# Side-chain replacements in a nanobody against an ArsR/SmtB metalloregulator

The target is a bacterial metalloregulator, a transcription factor of the ArsR/SmtB family.

Target sequence: MTRASALHAALADPTREQIVRLLIEGERSVGEIADKLPVSRPAVSKHLRLLESVELVSVRSEGTRNVYSVKPESIAVLRDELDKMWERALARFALVANNKSKPTTKRQK

Starting nanobody sequence, numbered sequentially along the chain: QLQLVESGGGLVQAGGSMRLSCAASRNIDLFSMGWHRQAPGKQRELVAKILDDMILYADSVKGRFTISRDNTKNTVYLQMNSLKVEDTAVYYCAARDVDRLKTYWGQGTQVTVSS

Folding the sequences together gives this model.
């Protein structure tokens, strides 16, 4: 599994997507995340362990609690992969458009 | 506490294969398990890690190395194929405890790839 594939697989789960959306707005603890989502704190902790394992989020100690944040370089990996897919699609679209715009024999002279 | 013991290292010819094992002293179900390596004069680097069905490989080993785990045996494996001299390093098993912000390390096993 590539780095980008692991990040995409992690985000395929709707709860993990919601967690990441919250963390994009600012760093949060397990409790702060669980307060905003219809999932238990143990379930949030499990999702955060998975997100941390694929390096989509990082964790640091703040007083008596752990605080999670999104890793910007991991977002860049996902963006770069989508940019590559977009550029390939644009190149294929431009090739198809050029073929359709070729002049007919009636229009060539 | 968690103790990790690596085995399976040794000398192998380039192009060969080797399988490393890491035995954990207790249940590893909730840990992100991984392999890191440190070549002479270099910093320790990630090779692979696994939690549930999520697996991450370093670019330098993709397609050649496979990480797996057997939670019933508290054991993690690294299958290394198509070995290169550049793979020569001490390989360390690691277990990540996110709740305590701690990574447990084994003592390492030497892998030497000769040409």
């Amino acid at each position: 599994m590539t780095r980008a594939s692991a990040l995409h697989a992690a985000l395929a789960d709707p709860t993990r997507e919601q967690i990441v959306r919250l963390l994009i707005e600012g760093e949060r603890s397990v409790g702060e995340i669980a307060d905003k989502l219809p999932v238990s704190r143990p379930a949030v902790s499990k999702h955060l362990r998975l997100l941390e394992s694929v390096e989509l989020v990082s964790v640091r100690s703040e007083g008596t609690r752990n605080v999670y944040s999104v890793k910007p370089e991991s977002i860049a990996v996902l963006r770069d992969e989508l940019d590559k897919m977009w550029e390939r699609a644009l190149a294929r679209f431009a090739l198809v458009a050029n073929n359709k715009s070729k002049p007919t024999t009636k229009r060539q002279k | 506490q968690l103790q990790l013991v690596e085995s399976g290292g040794g000398l192998v010819q380039a192009g060969g294969s080797m399988r490393l094992s890491c035995a954990a002293s207790r249940n590893i179900d909730l840990f992100s398990m991984g392999w890191h390596r440190q070549a002479p004069g270099k910093q320790r680097e990630l090779v692979a890690k696994i939690l549930d069905d999520m697996i991450l490989y370093a670019d330098s080993v993709k397609g050649r190395f496979t990480i797996s785990r057997d939670n019933t045996k508290n054991t993690v494996y690294l299958q290394m194929n198509s070995l290169k001299v550049e793979d020569t390093a001490v390989y360390y098993c690691a277990a990540r405890d996110v709740d305590r912000l701690k990574t447990y390390w084994g003592q390492g096993t030497q892998v030497t790839v000769s040409s």

All structures and binding effects here are predicted from computer-generated interfaces, not measured.

## Trial 1: L51F and M54I

With L51F and M54I, the target is predicted to find the binder about as tight a partner as the starting design, our first reference. In the binder's CDR2 loop, F51 lies against target R49, L50 and S53, as leucine does. I54 keeps methionine's contacts with target A9, A10 and V54 and adds A6 and L50, while binder D52 gains a salt bridge to target K46. The extra contacts bring no clear advantage, so the reference stays.

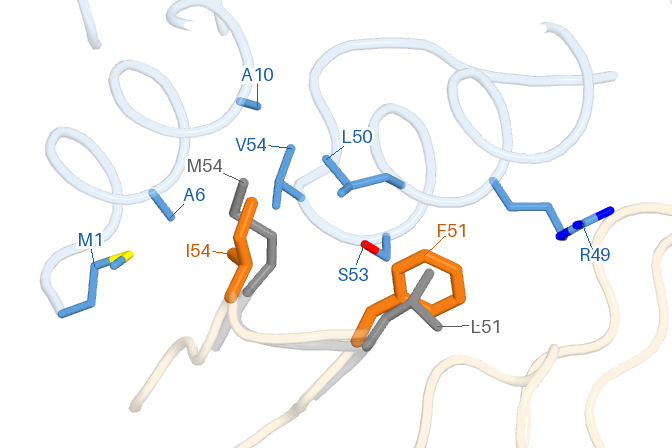
Binder L51F and M54I near target A6, A10, R49, L50, S53 and V54, with old side chains gray, new ones orange and target residues blue. Only one of the repeated predictions is pictured each time, with dashes for its possible hydrogen bonds; a bond that most other predictions lack is treated as absent in the text.

## Trial 2: L30I, D53T and R96Q

Predicted binding with L30I, D53T and R96Q worsens sharply, and the variant cannot be placed reliably on the target. In the reference, binder L30 only grazes target R49 and binder D53 has no steady partner, but R96 in CDR3 forms a salt bridge with target E52. Neutral glutamine cannot supply that charge, making R96Q the likeliest cause.

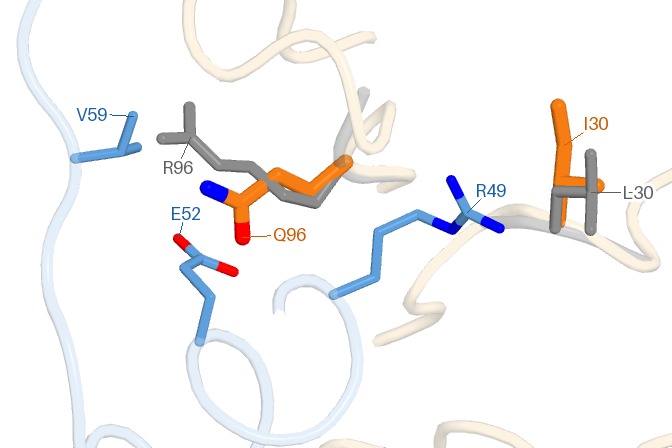
Binder R96Q and L30I overlaid on the reference pose, near target R49, E52 and V59.

## Trial 3: R96H and V98Y

Our model suggests that R96H and V98Y greatly hinder recognition of the target. No dependable pose emerges, so we reason from the reference. Histidine is shorter than arginine and mostly uncharged, a poor partner for target E52. Binder V98 rests against target R49, E52 and Y68, where a tyrosine ring may be too bulky.

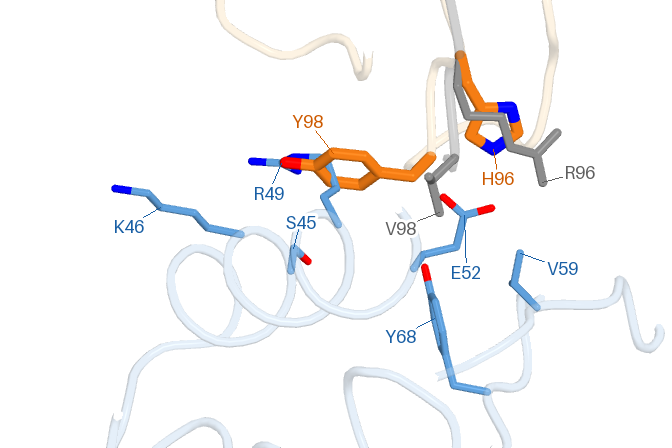
Binder R96H and V98Y overlaid on the reference pose, near target R49, E52, V59 and Y68.

## Trial 4: L56K and R96K

Against the reference, L56K and R96K are predicted to leave a far poorer binder, with no well-defined pose. Binder L56, in CDR2, touches target R3 and E55, and a lysine there might be repelled by R3. Lysine at binder position 96 keeps the charge but lacks arginine's flat, hydrogen-bonding guanidinium group. Either replacement could be responsible.

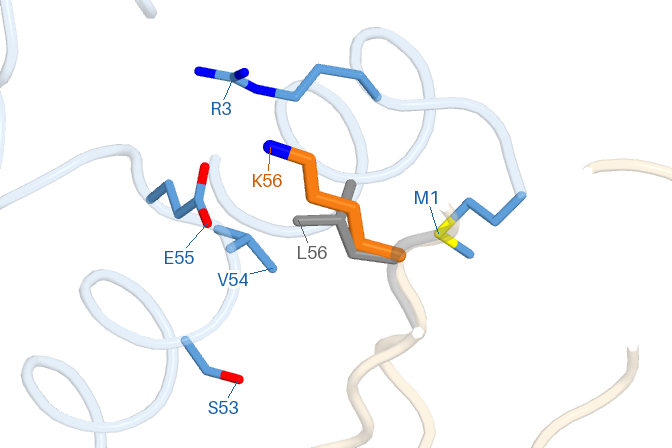
Binder L56K overlaid on the reference pose, near target R3, V54 and E55.

## Trial 5: L51F, D99L and L101D

The variant with L51F, D99L and L101D is expected to associate much less readily, and its placement is uncertain. L51F is tolerated in trial 1, so suspicion falls on CDR3. Binder L101 lies across target V59, R60, S61 and N66, where aspartate would offer less nonpolar surface and be costly to bury. Binder D99 hydrogen-bonds to target N66 through a backbone contact, so the effect of its replacement is harder to judge.

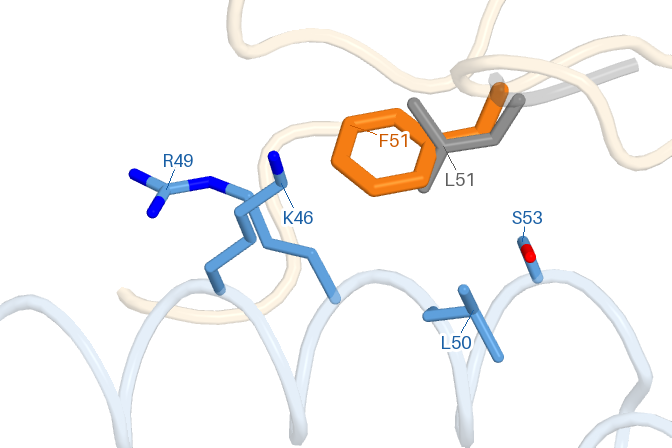
Binder L51F beside target K46, R49, L50 and S53.

## Trial 6: L56S, R96H and L101T

If L56S, R96H and L101T are introduced, the target is predicted to find the binder a far looser partner. The model settles on no trustworthy pose. Both leucines become smaller and polar, probably reducing contact around target R3 and E55 and along target V59 to S61. The salt bridge to target E52 is also at risk.

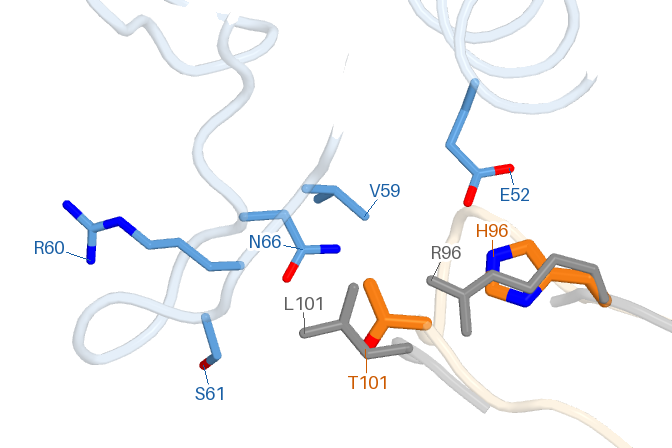
Binder R96H and L101T overlaid on the reference pose, near target E52, V59, R60, S61 and N66.

## Trial 7: D53N, V98L and L101H

Modelled binding with D53N, V98L and L101H falls steeply, leaving no reliable new contacts to inspect. Binder D53 has no steady contact to lose, which points toward the other replacements. Leucine at binder position 98 may crowd target E52 and Y68, and a polar histidine ring at 101 may fit poorly against target V59.

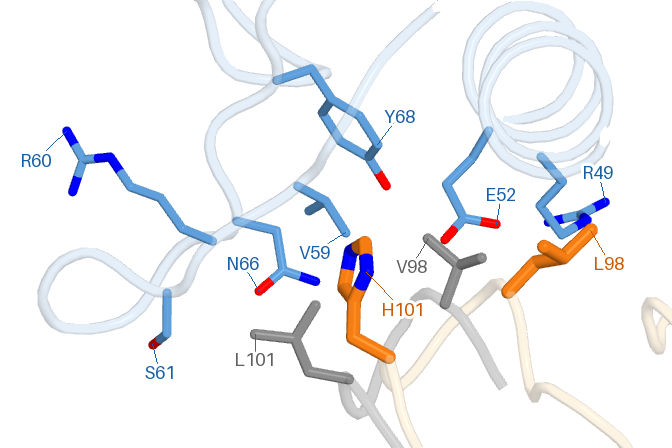
Binder V98L and L101H overlaid on the reference pose, near target R49, E52, V59, N66 and Y68.

## Trial 8: L30E, L51G and D53N

Our model suggests that L30E, L51G and D53N severely impair recognition, with no convincing bound arrangement. Binder positions 30 and 53 contribute little contact in the reference. Glycine at 51, however, removes the side chain covering target R49, L50 and S53 and may loosen CDR2, making it the most plausible cause.

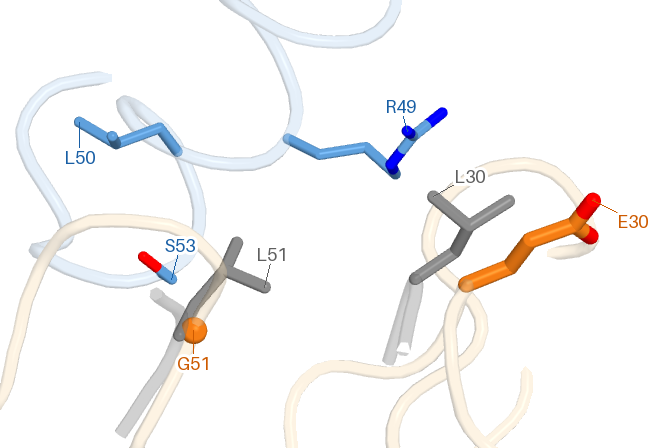
Binder L30E and L51G with target R49, L50 and S53.

## Trial 9: S32T and I55A

Against the reference, still the starting design, S32T and I55A are predicted to give a better binder. In CDR1, binder S32 hydrogen-bonds to target S53, whereas T32, with its added methyl group, nestles against that residue. Binder I55 only brushes target M1 and A6, and A55 just brushes M1. Elsewhere, binder R96 adds close contact with target E52, while binder V98 loses its contact with target R49.

A snugger fit around target E52 and S53 may explain the gain, though neither replacement is tested alone. Both are carried forward in the new reference.

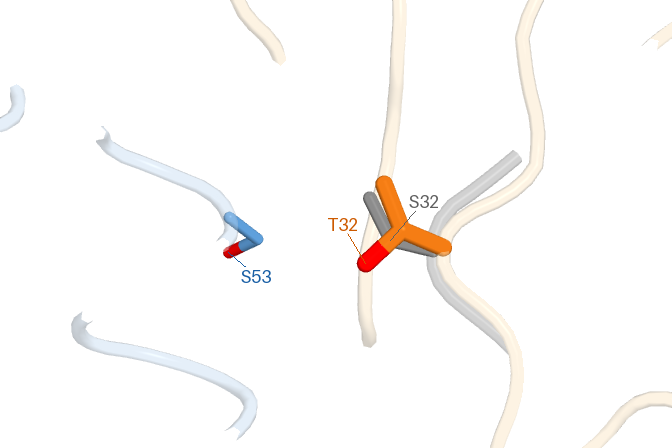
Binder S32T beside target S53.

## Trial 10: L51W and R96N

With L51W and R96N, the binder is expected to associate far less readily than the new reference. Its pose is unresolved. Tryptophan may be too large for the helix surface at target R49, L50 and S53, while asparagine has neither the reach nor the charge to replace arginine against target E52.

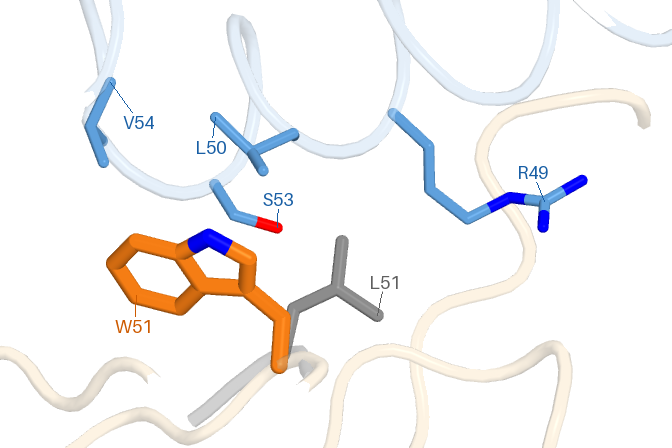
Binder L51W near target R49, L50, S53 and V54.

## Trial 11: D52S, L56V and Y57F

Given D52S, L56V and Y57F, the target is predicted to hold the binder much more loosely. In the current reference, binder L56 sits against target A6 and V54, but the shorter V56 only skims these, along with M1 and R3. Binder S52 loses aspartate's faint contact with target K46, and binder position 57 grazes target M1 with either ring. Lost nonpolar contact at 56 is the most visible explanation.

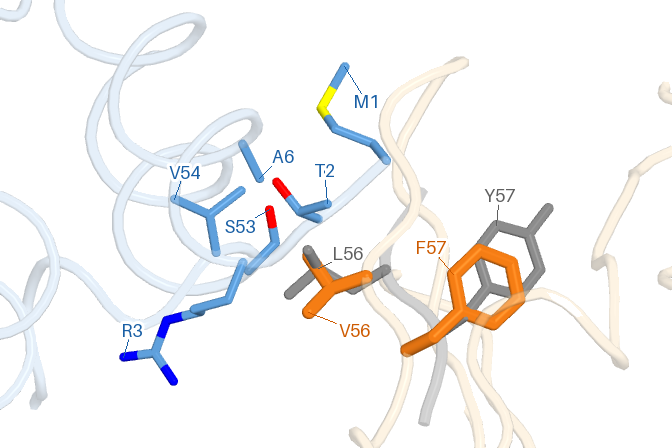
Binder L56V and Y57F near target M1, R3, A6 and V54.

## Trial 12: M54G and A55G

Computed binding with M54G and A55G worsens greatly. Binder M54 covers a hydrophobic patch of target A9, A10, L50 and V54, whereas G54 makes no steady contact. The interface also shifts. Binder G55 and Y57 form backbone-to-backbone hydrogen bonds with target M1, and binder L51 trades target R49 for V54. Binder L30 and K49 lose their close fit against target R49 and E55, respectively. The new bonds apparently cannot compensate for the uncovered patch and a more flexible loop.

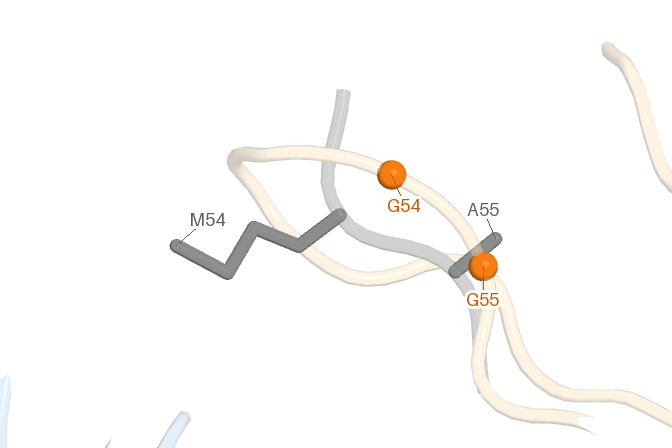
Binder M54G and A55G, with the reference binder overlaid on the new pose and no target residue near enough to draw.

## Trial 13: K49R, L56S and D99A

Our model suggests that K49R, L56S and D99A strongly hinder recognition, and it offers no reliable pose. Binder K49 pairs with target E55 and hydrogen-bonds to the backbone of target S53, a geometry arginine may not reproduce. Serine at binder position 56 gives up nonpolar bulk, and alanine removes the salt bridge that binder D99 makes with target R49 in this reference.

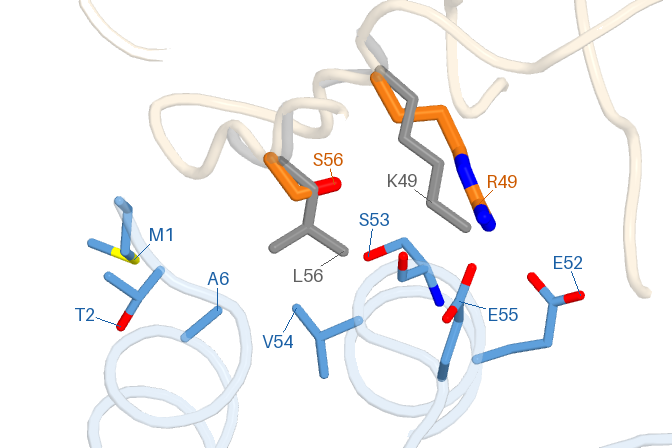
Binder K49R and L56S overlaid on the reference pose, near target A6, S53, V54 and E55.

## Trial 14: L51V, R96L and L101R

Compared with the reference, L51V, R96L and L101R are predicted to yield a much poorer binder of uncertain orientation. Valine may fall short of target L50 and S53, leucine cannot form a salt bridge with target E52, and arginine brings positive charge near target R60. Any of these could contribute.

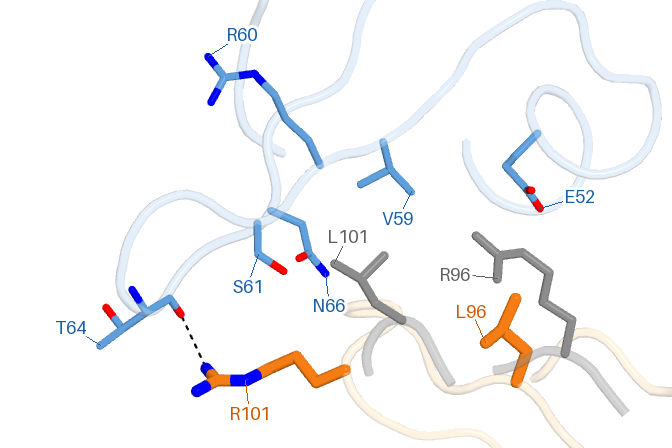
Binder R96L and L101R with target E52, V59, R60, S61 and N66.

## Trial 15: L30W, V98W and D99G

The variant carrying L30W, V98W and D99G is expected to associate far less readily, and no pose can be trusted. In the reference, binder L30 leans on target R49, and binder V98 on target E52 and Y68. Tryptophans may overfill both sites, while glycine at 99 gives up the charge pairing with target R49.

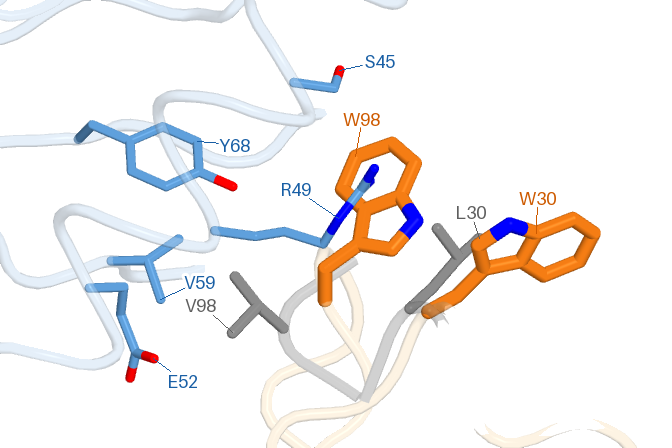
Binder L30W and V98W overlaid on the reference pose, near target S45, R49, E52 and Y68.

## Trial 16: L30W and R96N

With L30W and R96N built in, the target is predicted to find a far looser partner, again without a dependable pose. Tryptophan can stack on an arginine such as target R49, but nothing here shows that it does. Asparagine forfeits the salt bridge to target E52, a loss that fits trial 10 as well.

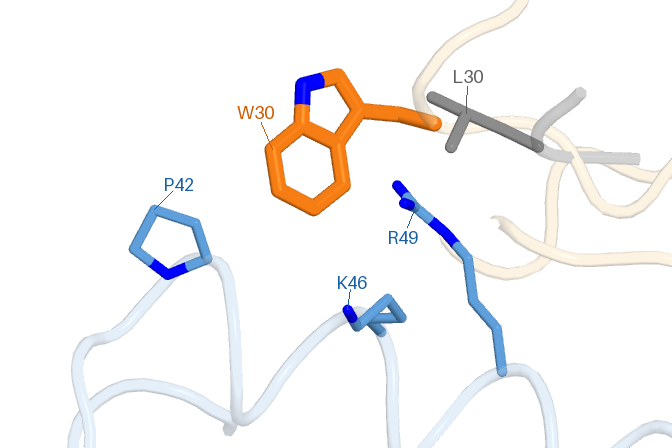
Binder L30W near target P42, K46 and R49.

## Trial 17: L56F and V98P

Predicted binding with L56F and V98P drops sharply, and the binder's placement becomes unclear. Both replacements remain nonpolar, so shape is the likely problem. Phenylalanine may not fit against target A6 and V54, and proline restricts the backbone, possibly bending CDR3 away from target E52 and Y68.

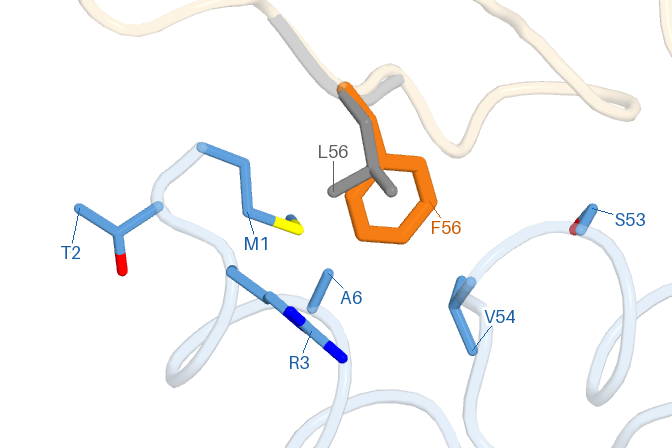
Binder L56F overlaid on the reference pose, near target M1, R3, A6 and V54.

## Trial 18: D29E, L30D and M54I

Our model suggests that D29E, L30D and M54I enhance recognition of the target. Binder position 29 has no steady contact before or after. D30 stays against target R49 and adds a salt bridge to it. Binder I54 keeps target A9, L50 and V54 and exchanges A10 for A6. Binder T32 also gains a hydrogen bond to target S53, and binder L56 gains contact with target E55.

The new charge pair is the most appealing explanation, since M54I brings no clear gain alongside L51F in trial 1, but its effect is not isolated. All three replacements enter the reference.

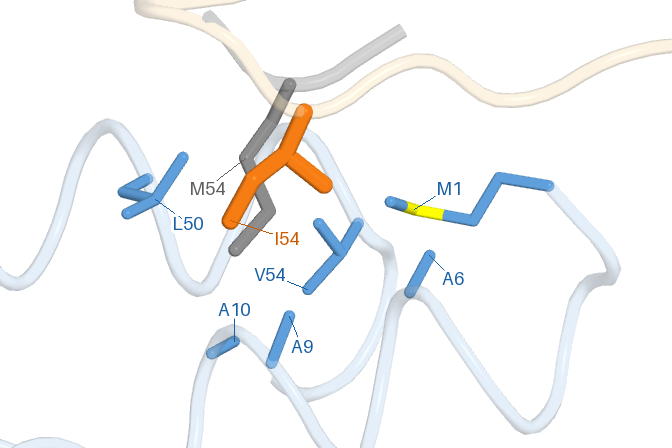
Binder M54I among target A6, A9, A10, L50 and V54.

## The resulting design

The overall best is the trial 18 variant, which carries D29E, L30D, S32T, M54I and I55A. It is predicted to bind far better than the starting design, and its interface is modelled with confidence.

Final sequence: QLQLVESGGGLVQAGGSMRLSCAASRNIEDFTMGWHRQAPGKQRELVAKILDDIALYADSVKGRFTISRDNTKNTVYLQMNSLKVEDTAVYYCAARDVDRLKTYWGQGTQVTVSS

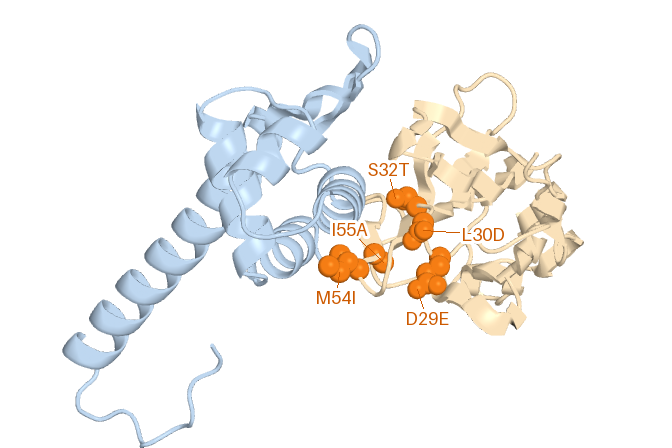
The whole final complex, with the target pale blue, the binder pale orange and side chains that differ from the start as orange spheres.

## What this target wants from a binder

The predictions favor complementary charges around the target's R49 to E55 stretch. Binder aspartates at 30 and 99 pair with target R49, arginine at 96 with target E52, and lysine at 49 with target E55. Threonine at binder position 32 offers target S53 both a hydrogen bond and a close fit.

They also favor medium-sized aliphatic side chains. Binder L51, I54 and L56 cover the helical surface around target A6, A9, L50 and V54, with methionine workable at 54 and phenylalanine tolerated at 51 in one combination. In CDR3, binder V98 meets target E52 and Y68, and binder L101 covers the strand residues around target V59. Alanine suffices at binder position 55.

The predictions argue against replacing binder R96, even with lysine, shrinking the CDR2 contact residues, putting larger residues or proline at 98, and making 101 polar or charged. Because every trial combines replacements, these cautions rest on patterns across variants and do not establish the cost of any single change.